# A nanobody against a Bacteroidales helix-turn-helix protein

A leucine near the end of a helix, with lysines and arginines for neighbors, gave this site its character. The target was the helix-turn-helix type 11 domain-containing protein of Bacteroidales bacterium Barb6, or possibly one domain of it.

Target sequence: MKLLEKLERMHRIHKLIKLEATGTPEEFAERLNLKRRQVYNILNELRDIGADIQYNTVSRTYYYKNDFDMEIRIGKYSR

Starting nanobody: QVQLQESGGGLVQAGGSLRLSCAASGNTDALDDVGWYRQAPGKEREFVAAILDGGIAFYADSVKGRFTISRDNAKNTVYLQMNSLKPEDTAVYYCASVDLDYWGQGTQVTVSS

Folding the sequences together gives this model.
Amino acid sequence: MKLLEKLERMHRIHKLIKLEATGTPEEFAERLNLKRRQVYNILNELRDIGADIQYNTVSRTYYYKNDFDMEIRIGKYSR
Amino acid sequence: QVQLQESGGGLVQAGGSLRLSCAASGNTDALDDVGWYRQAPGKEREFVAAILDGGIAFYADSVKGRFTISRDNAKNTVYLQMNSLKPEDTAVYYCASVDLDYWGQGTQVTVSS
Repeated sequence: MKLLEKLERMHRIHKLIKLEATGTPEEFAERLNLKRRQVYNILNELRDIGADIQYNTVSRTYYYKNDFDMEIRIGKYSR
Repeated sequence: QVQLQESGGGLVQAGGSLRLSCAASGNTDALDDVGWYRQAPGKEREFVAAILDGGIAFYADSVKGRFTISRDNAKNTVYLQMNSLKPEDTAVYYCASVDLDYWGQGTQVTVSS
């Protein structure tokens, strides 16, 4: 899998967590058309860069417990 | 100052349809990543649908197949098309933006049996 595809996937997961719009772990994987292992790996990568990701069993969603945000800029370096 | 404005709610019979709109005043980036949520009296707010930049849509299981979220870039508006409405869809519906942490004032949807 190319690096750009992985970064786009991570950013999409980030946005769904920020929206509290993931569903259960199984639903999240299905909505993304990913295996559960791929989703868990990306959650752990987000945790490695400072995200405090928790799961709310009542609202059935992952969410950020801390004020975590990320911005990914992808483009040509021109110098 | 950016505000989100929901519209399109109302009273409808079960089996009917409504289309909700979410429009942003001010910053047009507020609608790049948008979620719809609803809250019935005495219940917790729940997720309904989201649309992300690029047009990818996600739905709660309770509305999948009945609701469709979409974005009209020319009008800078996000829509929630609600078909086959049920009394349990009765709630105040809100839109919210990921990037700007803004919520609308809400629009009431009432579905009579």

All structures and binding effects were model predictions, and experiments might show otherwise. Numbering was sequential along each chain, with no antibody scheme.

That leucine was target L19. Binder Y37 hydrogen-bonded to its backbone, while V98 in CDR3 lay against it and target K18. In CDR1, D33 formed a salt bridge with target K15, and CDR2 covered target R12, K15, L16, R31 and L32. Every change below was made in the binder and judged against the reference, meaning the best design so far.

## Mutant 1

Changing L to N at position 52 and Y to R at position 59 gave a poorer predicted binder. L52 had rested on target R12 and K15, and the Y59 backbone had hydrogen-bonded to target R31. The mutant could not be placed reliably, though asparagine may have been a poor partner for the aliphatic stems of those basic residues.

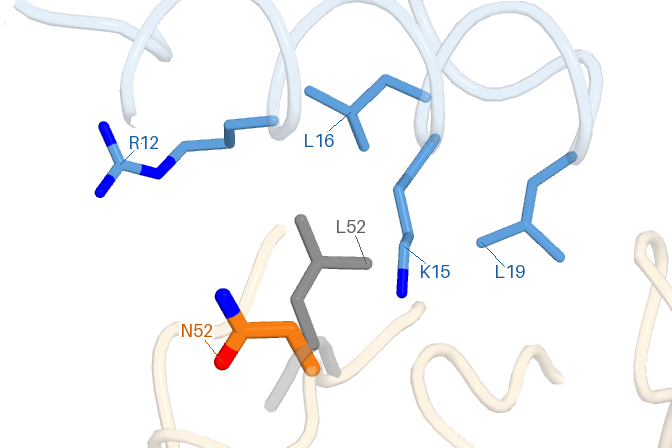
L to N at position 52, overlaid on the reference pose near target R12, K15, L16 and L19, with the old side chain gray, the new orange and target residues blue. These views use one predicted model apiece and draw its polar contacts as dashes; the text goes by what most predictions agree on, which may be fewer bonds.

## Mutant 2

F to E at position 58, V to Y at position 98 and D to Y at position 99 together ranked lower. F58 had covered target R12, L16, R31 and L32, V98 had met target K18 and L19, and D99 had lacked a steady partner. With the new pose uncertain, lost hydrophobic packing was only a plausible cause.

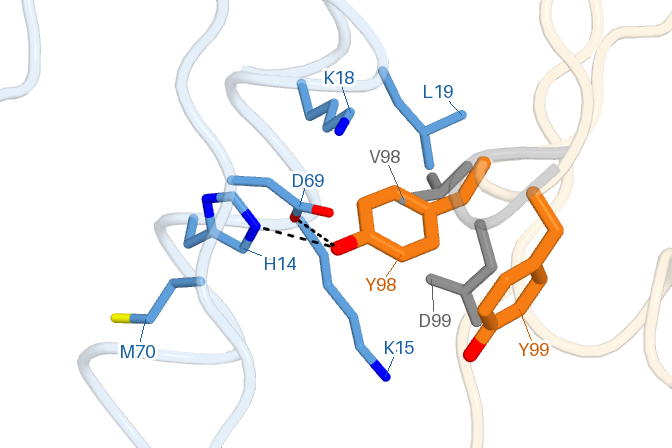
Tyrosines introduced at positions 98 and 99, near target K15, K18 and L19.

## Mutant 3

The combination of L to Y at position 52, Y to Q at position 59 and A to M at position 96 was computed to be unfavorable. A96 had only grazed target L19. Larger side chains at 52 and 96 might have crowded the helix, but no dependable pose emerged to show it.

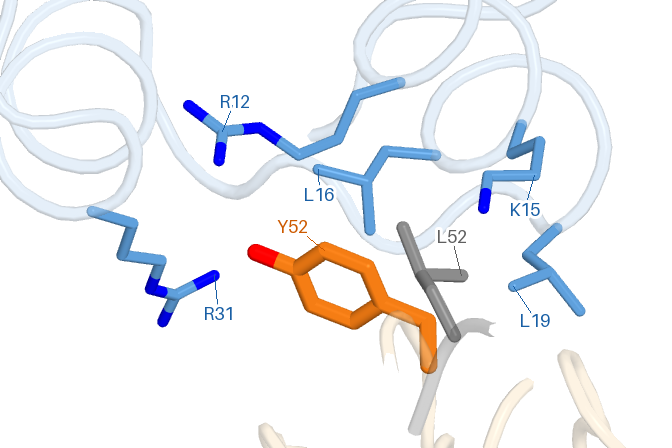
L to Y at position 52, among target R12, K15, L16, L19 and R31.

## Mutant 4

With A to P at position 50, F to L at position 58 and Y to R at position 59, the nanobody was less likely to bind, by the model. Its placement was unresolved. Proline could have distorted the strand beside target L19, and leucine offered less surface than the F58 ring.

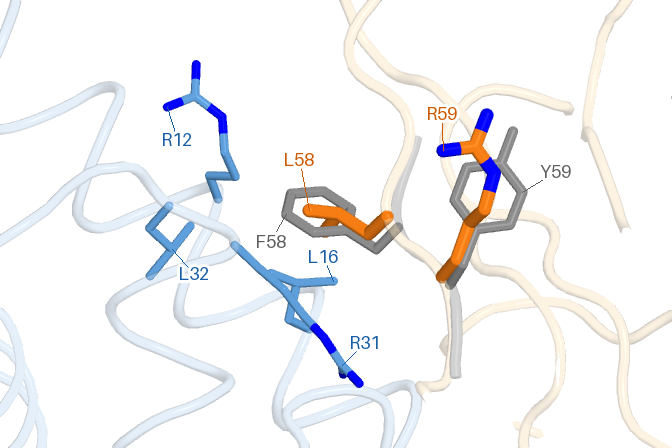
F to L at position 58 and Y to R at position 59, overlaid on the reference pose by target R12, L16, R31 and L32.

## Mutant 5

I to D at position 56 and F to Y at position 58 produced a better predicted binder, which became the reference. Where I56 had merely brushed target R12, D56 formed a salt bridge with it. Y58 kept the ring against target R12, L16 and R31, though no longer L32. The new charge pair seemed the likelier explanation, but neither change was tested alone.

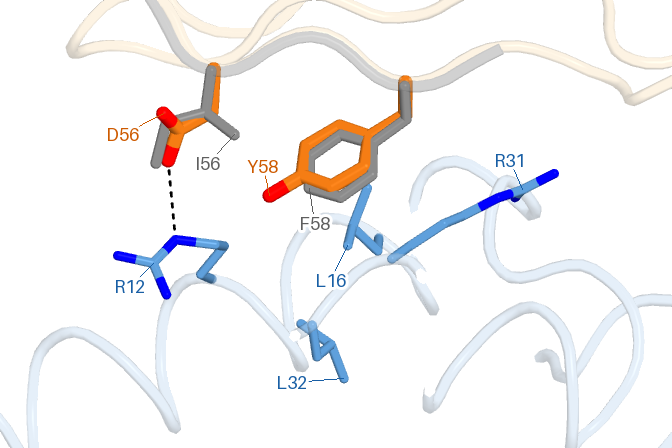
I to D at position 56 and F to Y at position 58, with target R12, L16, R31 and L32.

## Mutant 6

After L to F at position 52 and Y to L at position 59, the design ranked far lower. Reference L52 had fitted against target R12, K15 and L16, where a rigid ring may have been awkward. The uncertain pose left that open, along with the fate of the backbone bond from position 59 to target R31.

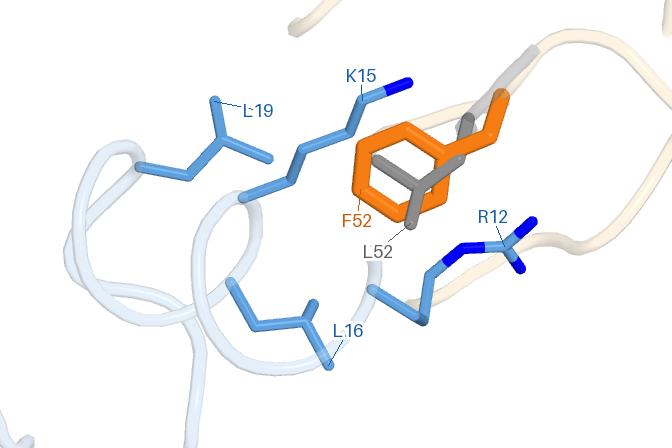
L to F at position 52, beside target R12, K15, L16 and L19.

## Mutant 7

V to A at position 34, V to A at position 98 and D to G at position 99 were computed to be favorable as a set and were carried forward. Position 34 still skimmed target L19. A98 gave up the valine's packing, G99 lightly touched target K18, and L52 lost its contact with target R12, but binder L100 now settled onto target L19. A smaller, more flexible CDR3 may have let that leucine reach the helix.

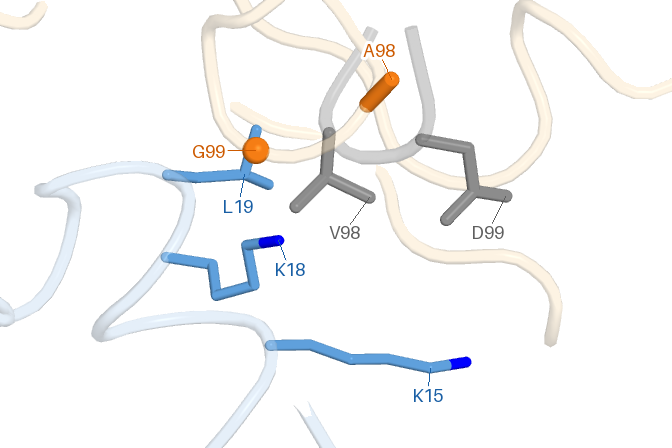
V to A at position 98 and D to G at position 99, near target K15, K18 and L19.

## Mutant 8

A mutant with Y to N at position 58 and L to Y at position 100 was expected to be a much weaker binder. N58 retained target L16 and R31 but lost R12, and Y100 kept none of the leucine's packing on target L19 and E20. Binder D61 also pressed against target E27, and binder K64 approached target R31, both like-charge pairings that may have added to the cost.

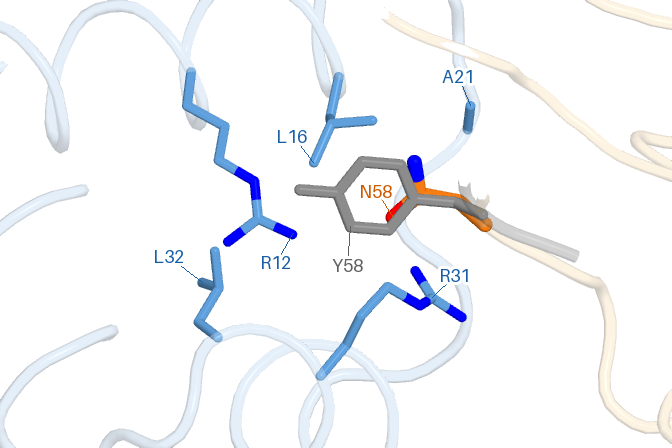
Y to N at position 58, with target R12, L16, A21, R31 and L32.

## Mutant 9

Pairing G to S at position 99 with L to Y at position 100 yielded a poorer predicted binder. S99 grazed target K18 as glycine had, while Y100 again found no stable contact. Binder A98 gained packing on target L19, apparently too little to replace the leucine's.

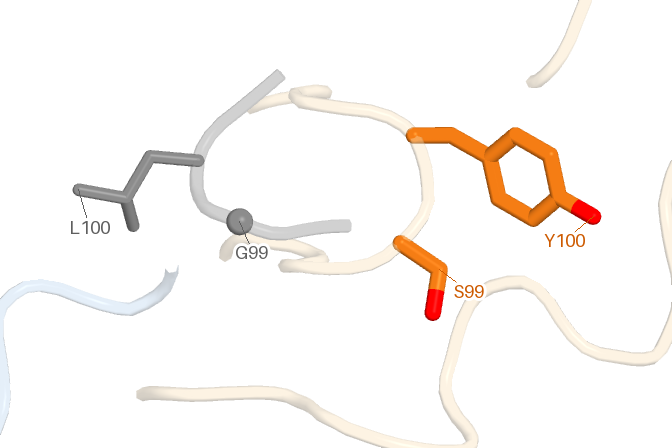
G to S at position 99 and L to Y at position 100, with the old binder overlaid on the new pose and no target residue close enough to draw.

## Mutant 10

L to E at position 52, Y to F at position 59 and L to F at position 100 left the design far less likely to bind, by the model. Both interface leucines were gone, one from target K15 and L16, the other from target L19 and E20. Their loss probably mattered, although the new contacts could not be trusted.

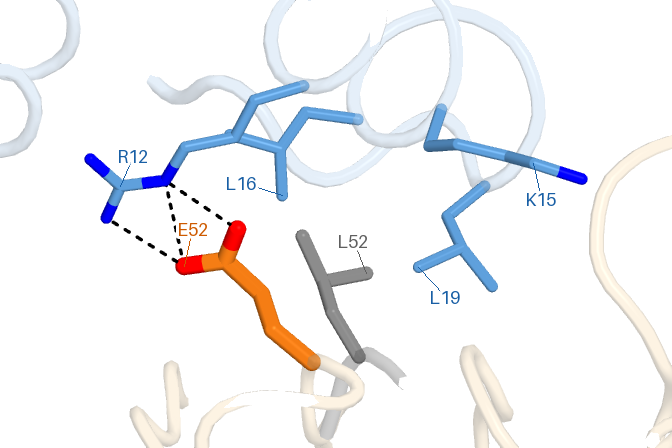
L to E at position 52, near target R12, K15, L16 and L19.

## Mutant 11

Changing D to Q at position 33 and Y to W at position 58 was computed to be strongly unfavorable. Q33 still lay on target K15 but lost the salt bridge, and binder L52 slipped off that lysine. W58 added target L32, and binder D53 and D61 gained salt bridges to target K15 and R31, respectively. Given those gains, the contacts did not readily explain so large a drop, though the original arrangement around K15 may have been important.

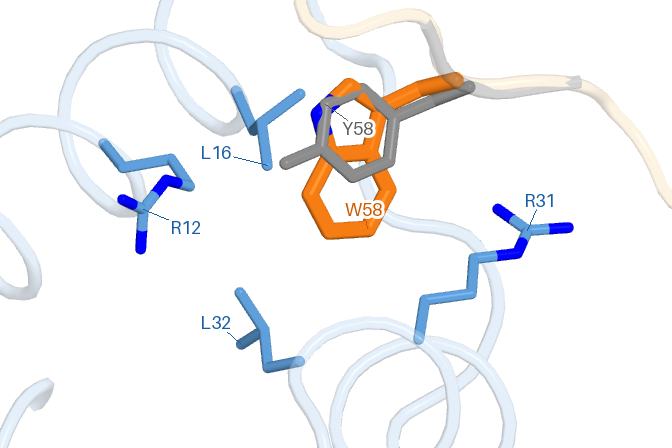
Y to W at position 58, against target R12, L16, R31 and L32.

## Mutant 12

The design carrying A to P at position 50 and D to G at position 56 ranked far lower. It had no convincing pose. Glycine removed the carboxylate that had paired with target R12, and proline may have strained the backbone near target L19 and A21.

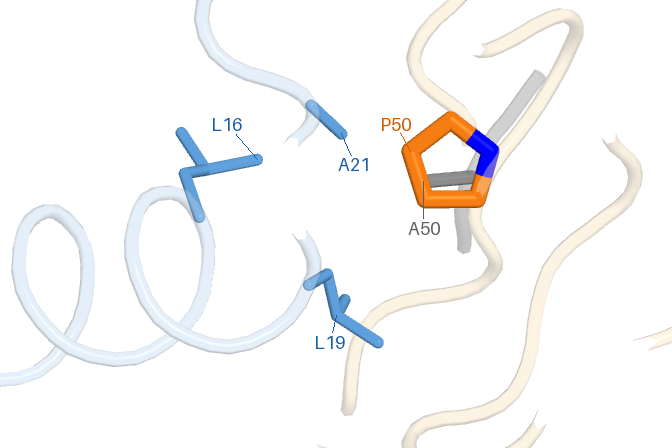
A to P at position 50, beside target L16, L19 and A21.

## Mutant 13

With A to V at position 50, L to Q at position 52 and Y to F at position 58, the nanobody was expected to be a weaker binder. V50 packed against target L16 and A21, Q52 hydrogen-bonded to the target R12 backbone, and binder D101 paired with target K18. However, position 52 lost target K15, position 58 lost target R12, and binder E44 left target V58. Those losses perhaps outweighed the gains.

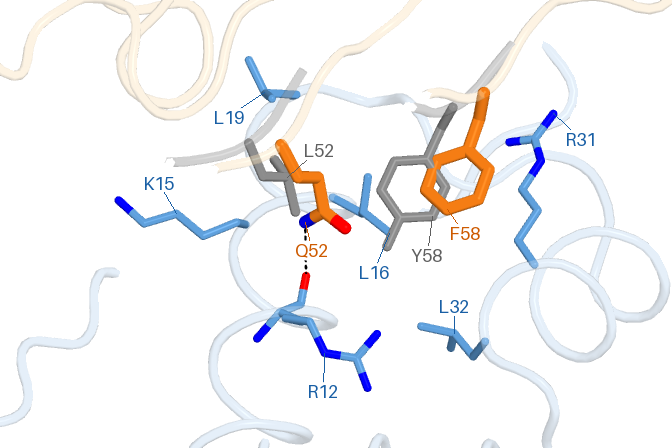
L to Q at position 52 and Y to F at position 58, with target R12, K15, L16 and R31.

## Mutant 14

L to T at position 52 and G to V at position 99 made a much poorer predicted binder, whose position on the target was unclear. Threonine may have been too short to span target K15 and L16, and valine could have stiffened CDR3 beside target K18.

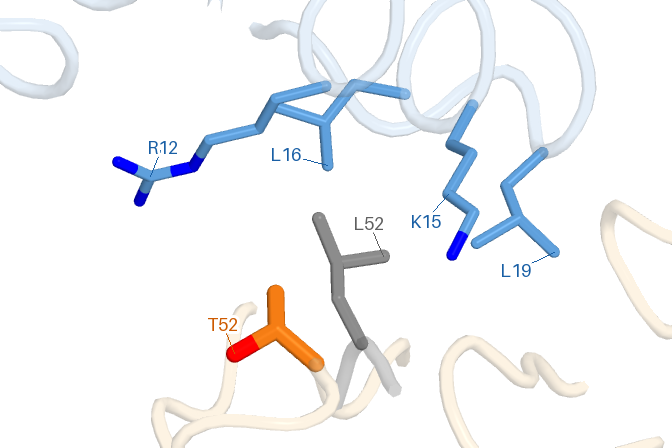
L to T at position 52, near target R12, K15, L16 and L19.

## Mutant 15

D to S at position 29 with D to R at position 101 ranked higher, and both changes entered the reference. Neither position held a steady target contact before or after, so the contacts did not explain the gain. An indirect effect on loop shape was possible.

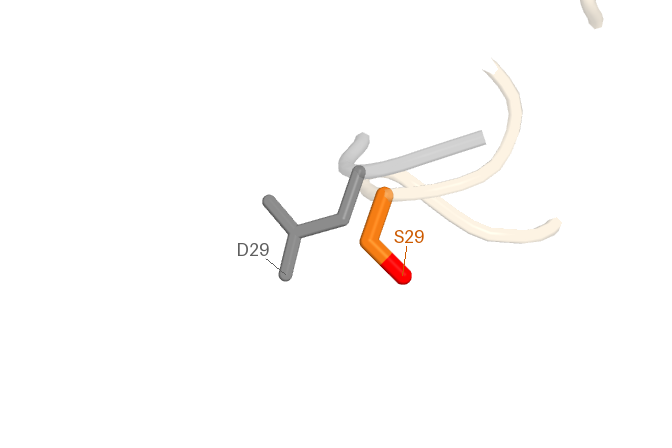
D to S at position 29, with no target residue near enough to draw.

## Mutant 16

Together, D to I at position 56, A to V at position 98 and G to N at position 99 were computed to be highly unfavorable. N99 lay against target K18 and hydrogen-bonded to it, but V98 found no lasting partner and I56 lost the salt bridge to target R12. That loss fitted mutants 5 and 12 in suggesting a role for the aspartate.

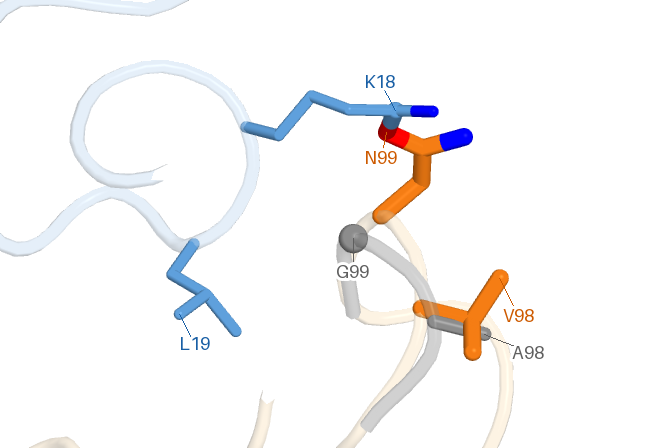
A to V at position 98 and G to N at position 99, by target K18 and L19.

## Mutant 17

Following D to Y at position 33 and G to D at position 99, the design was less likely to bind, by the model. Y33 still leaned on target K15 but could not pair with its charge, and binder Y58 lost target R12. D99 only brushed target K18, apparently offering little compensation.

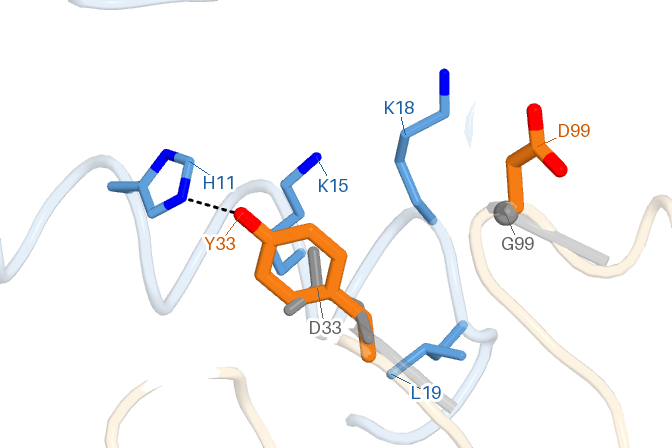
D to Y at position 33 and G to D at position 99, with target H11, K15, K18 and L19.

## What the predictions favored

The best design was mutant 15, which also carried the changes from mutants 5 and 7. It ranked far higher than the start, and its interface was predicted with moderate confidence.

Final nanobody: QVQLQESGGGLVQAGGSLRLSCAASGNTSALDDAGWYRQAPGKEREFVAAILDGGDAYYADSVKGRFTISRDNAKNTVYLQMNSLKPEDTAVYYCASAGLRYWGQGTQVTVSS

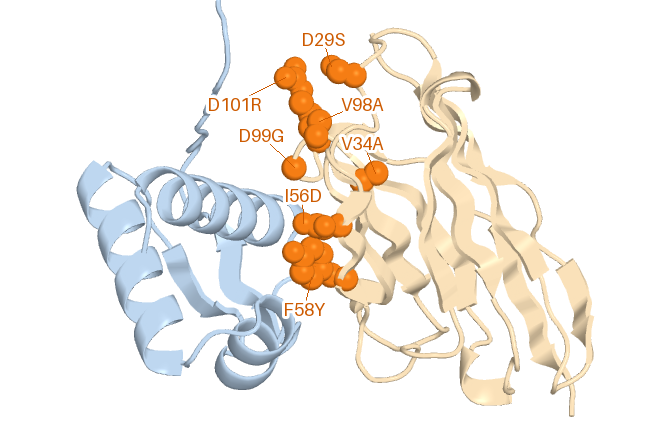
The final complex, with the target pale blue, the binder pale orange and side chains that differ from the start as orange spheres.

The predictions favored acidic side chains at binder positions 33 and 56, paired with target K15 and R12. For packing, they favored leucine at 52 on target K15 and L16, tyrosine at 58 across target R12, L16 and R31, and leucine at 100 on target L19 and E20, preceded by small residues at 98 and 99. Framework Y37, E44 and F47 also supported the interface but were never varied, nor was D61, which remained near the like charge of target E27.

Designs ranked lower when they removed either salt-bridging aspartate, replaced L52, or introduced proline at 50 or an aromatic ring at 100, and extra contacts elsewhere did not rescue them. Since every mutant combined changes, each preference for a single position remained an inference.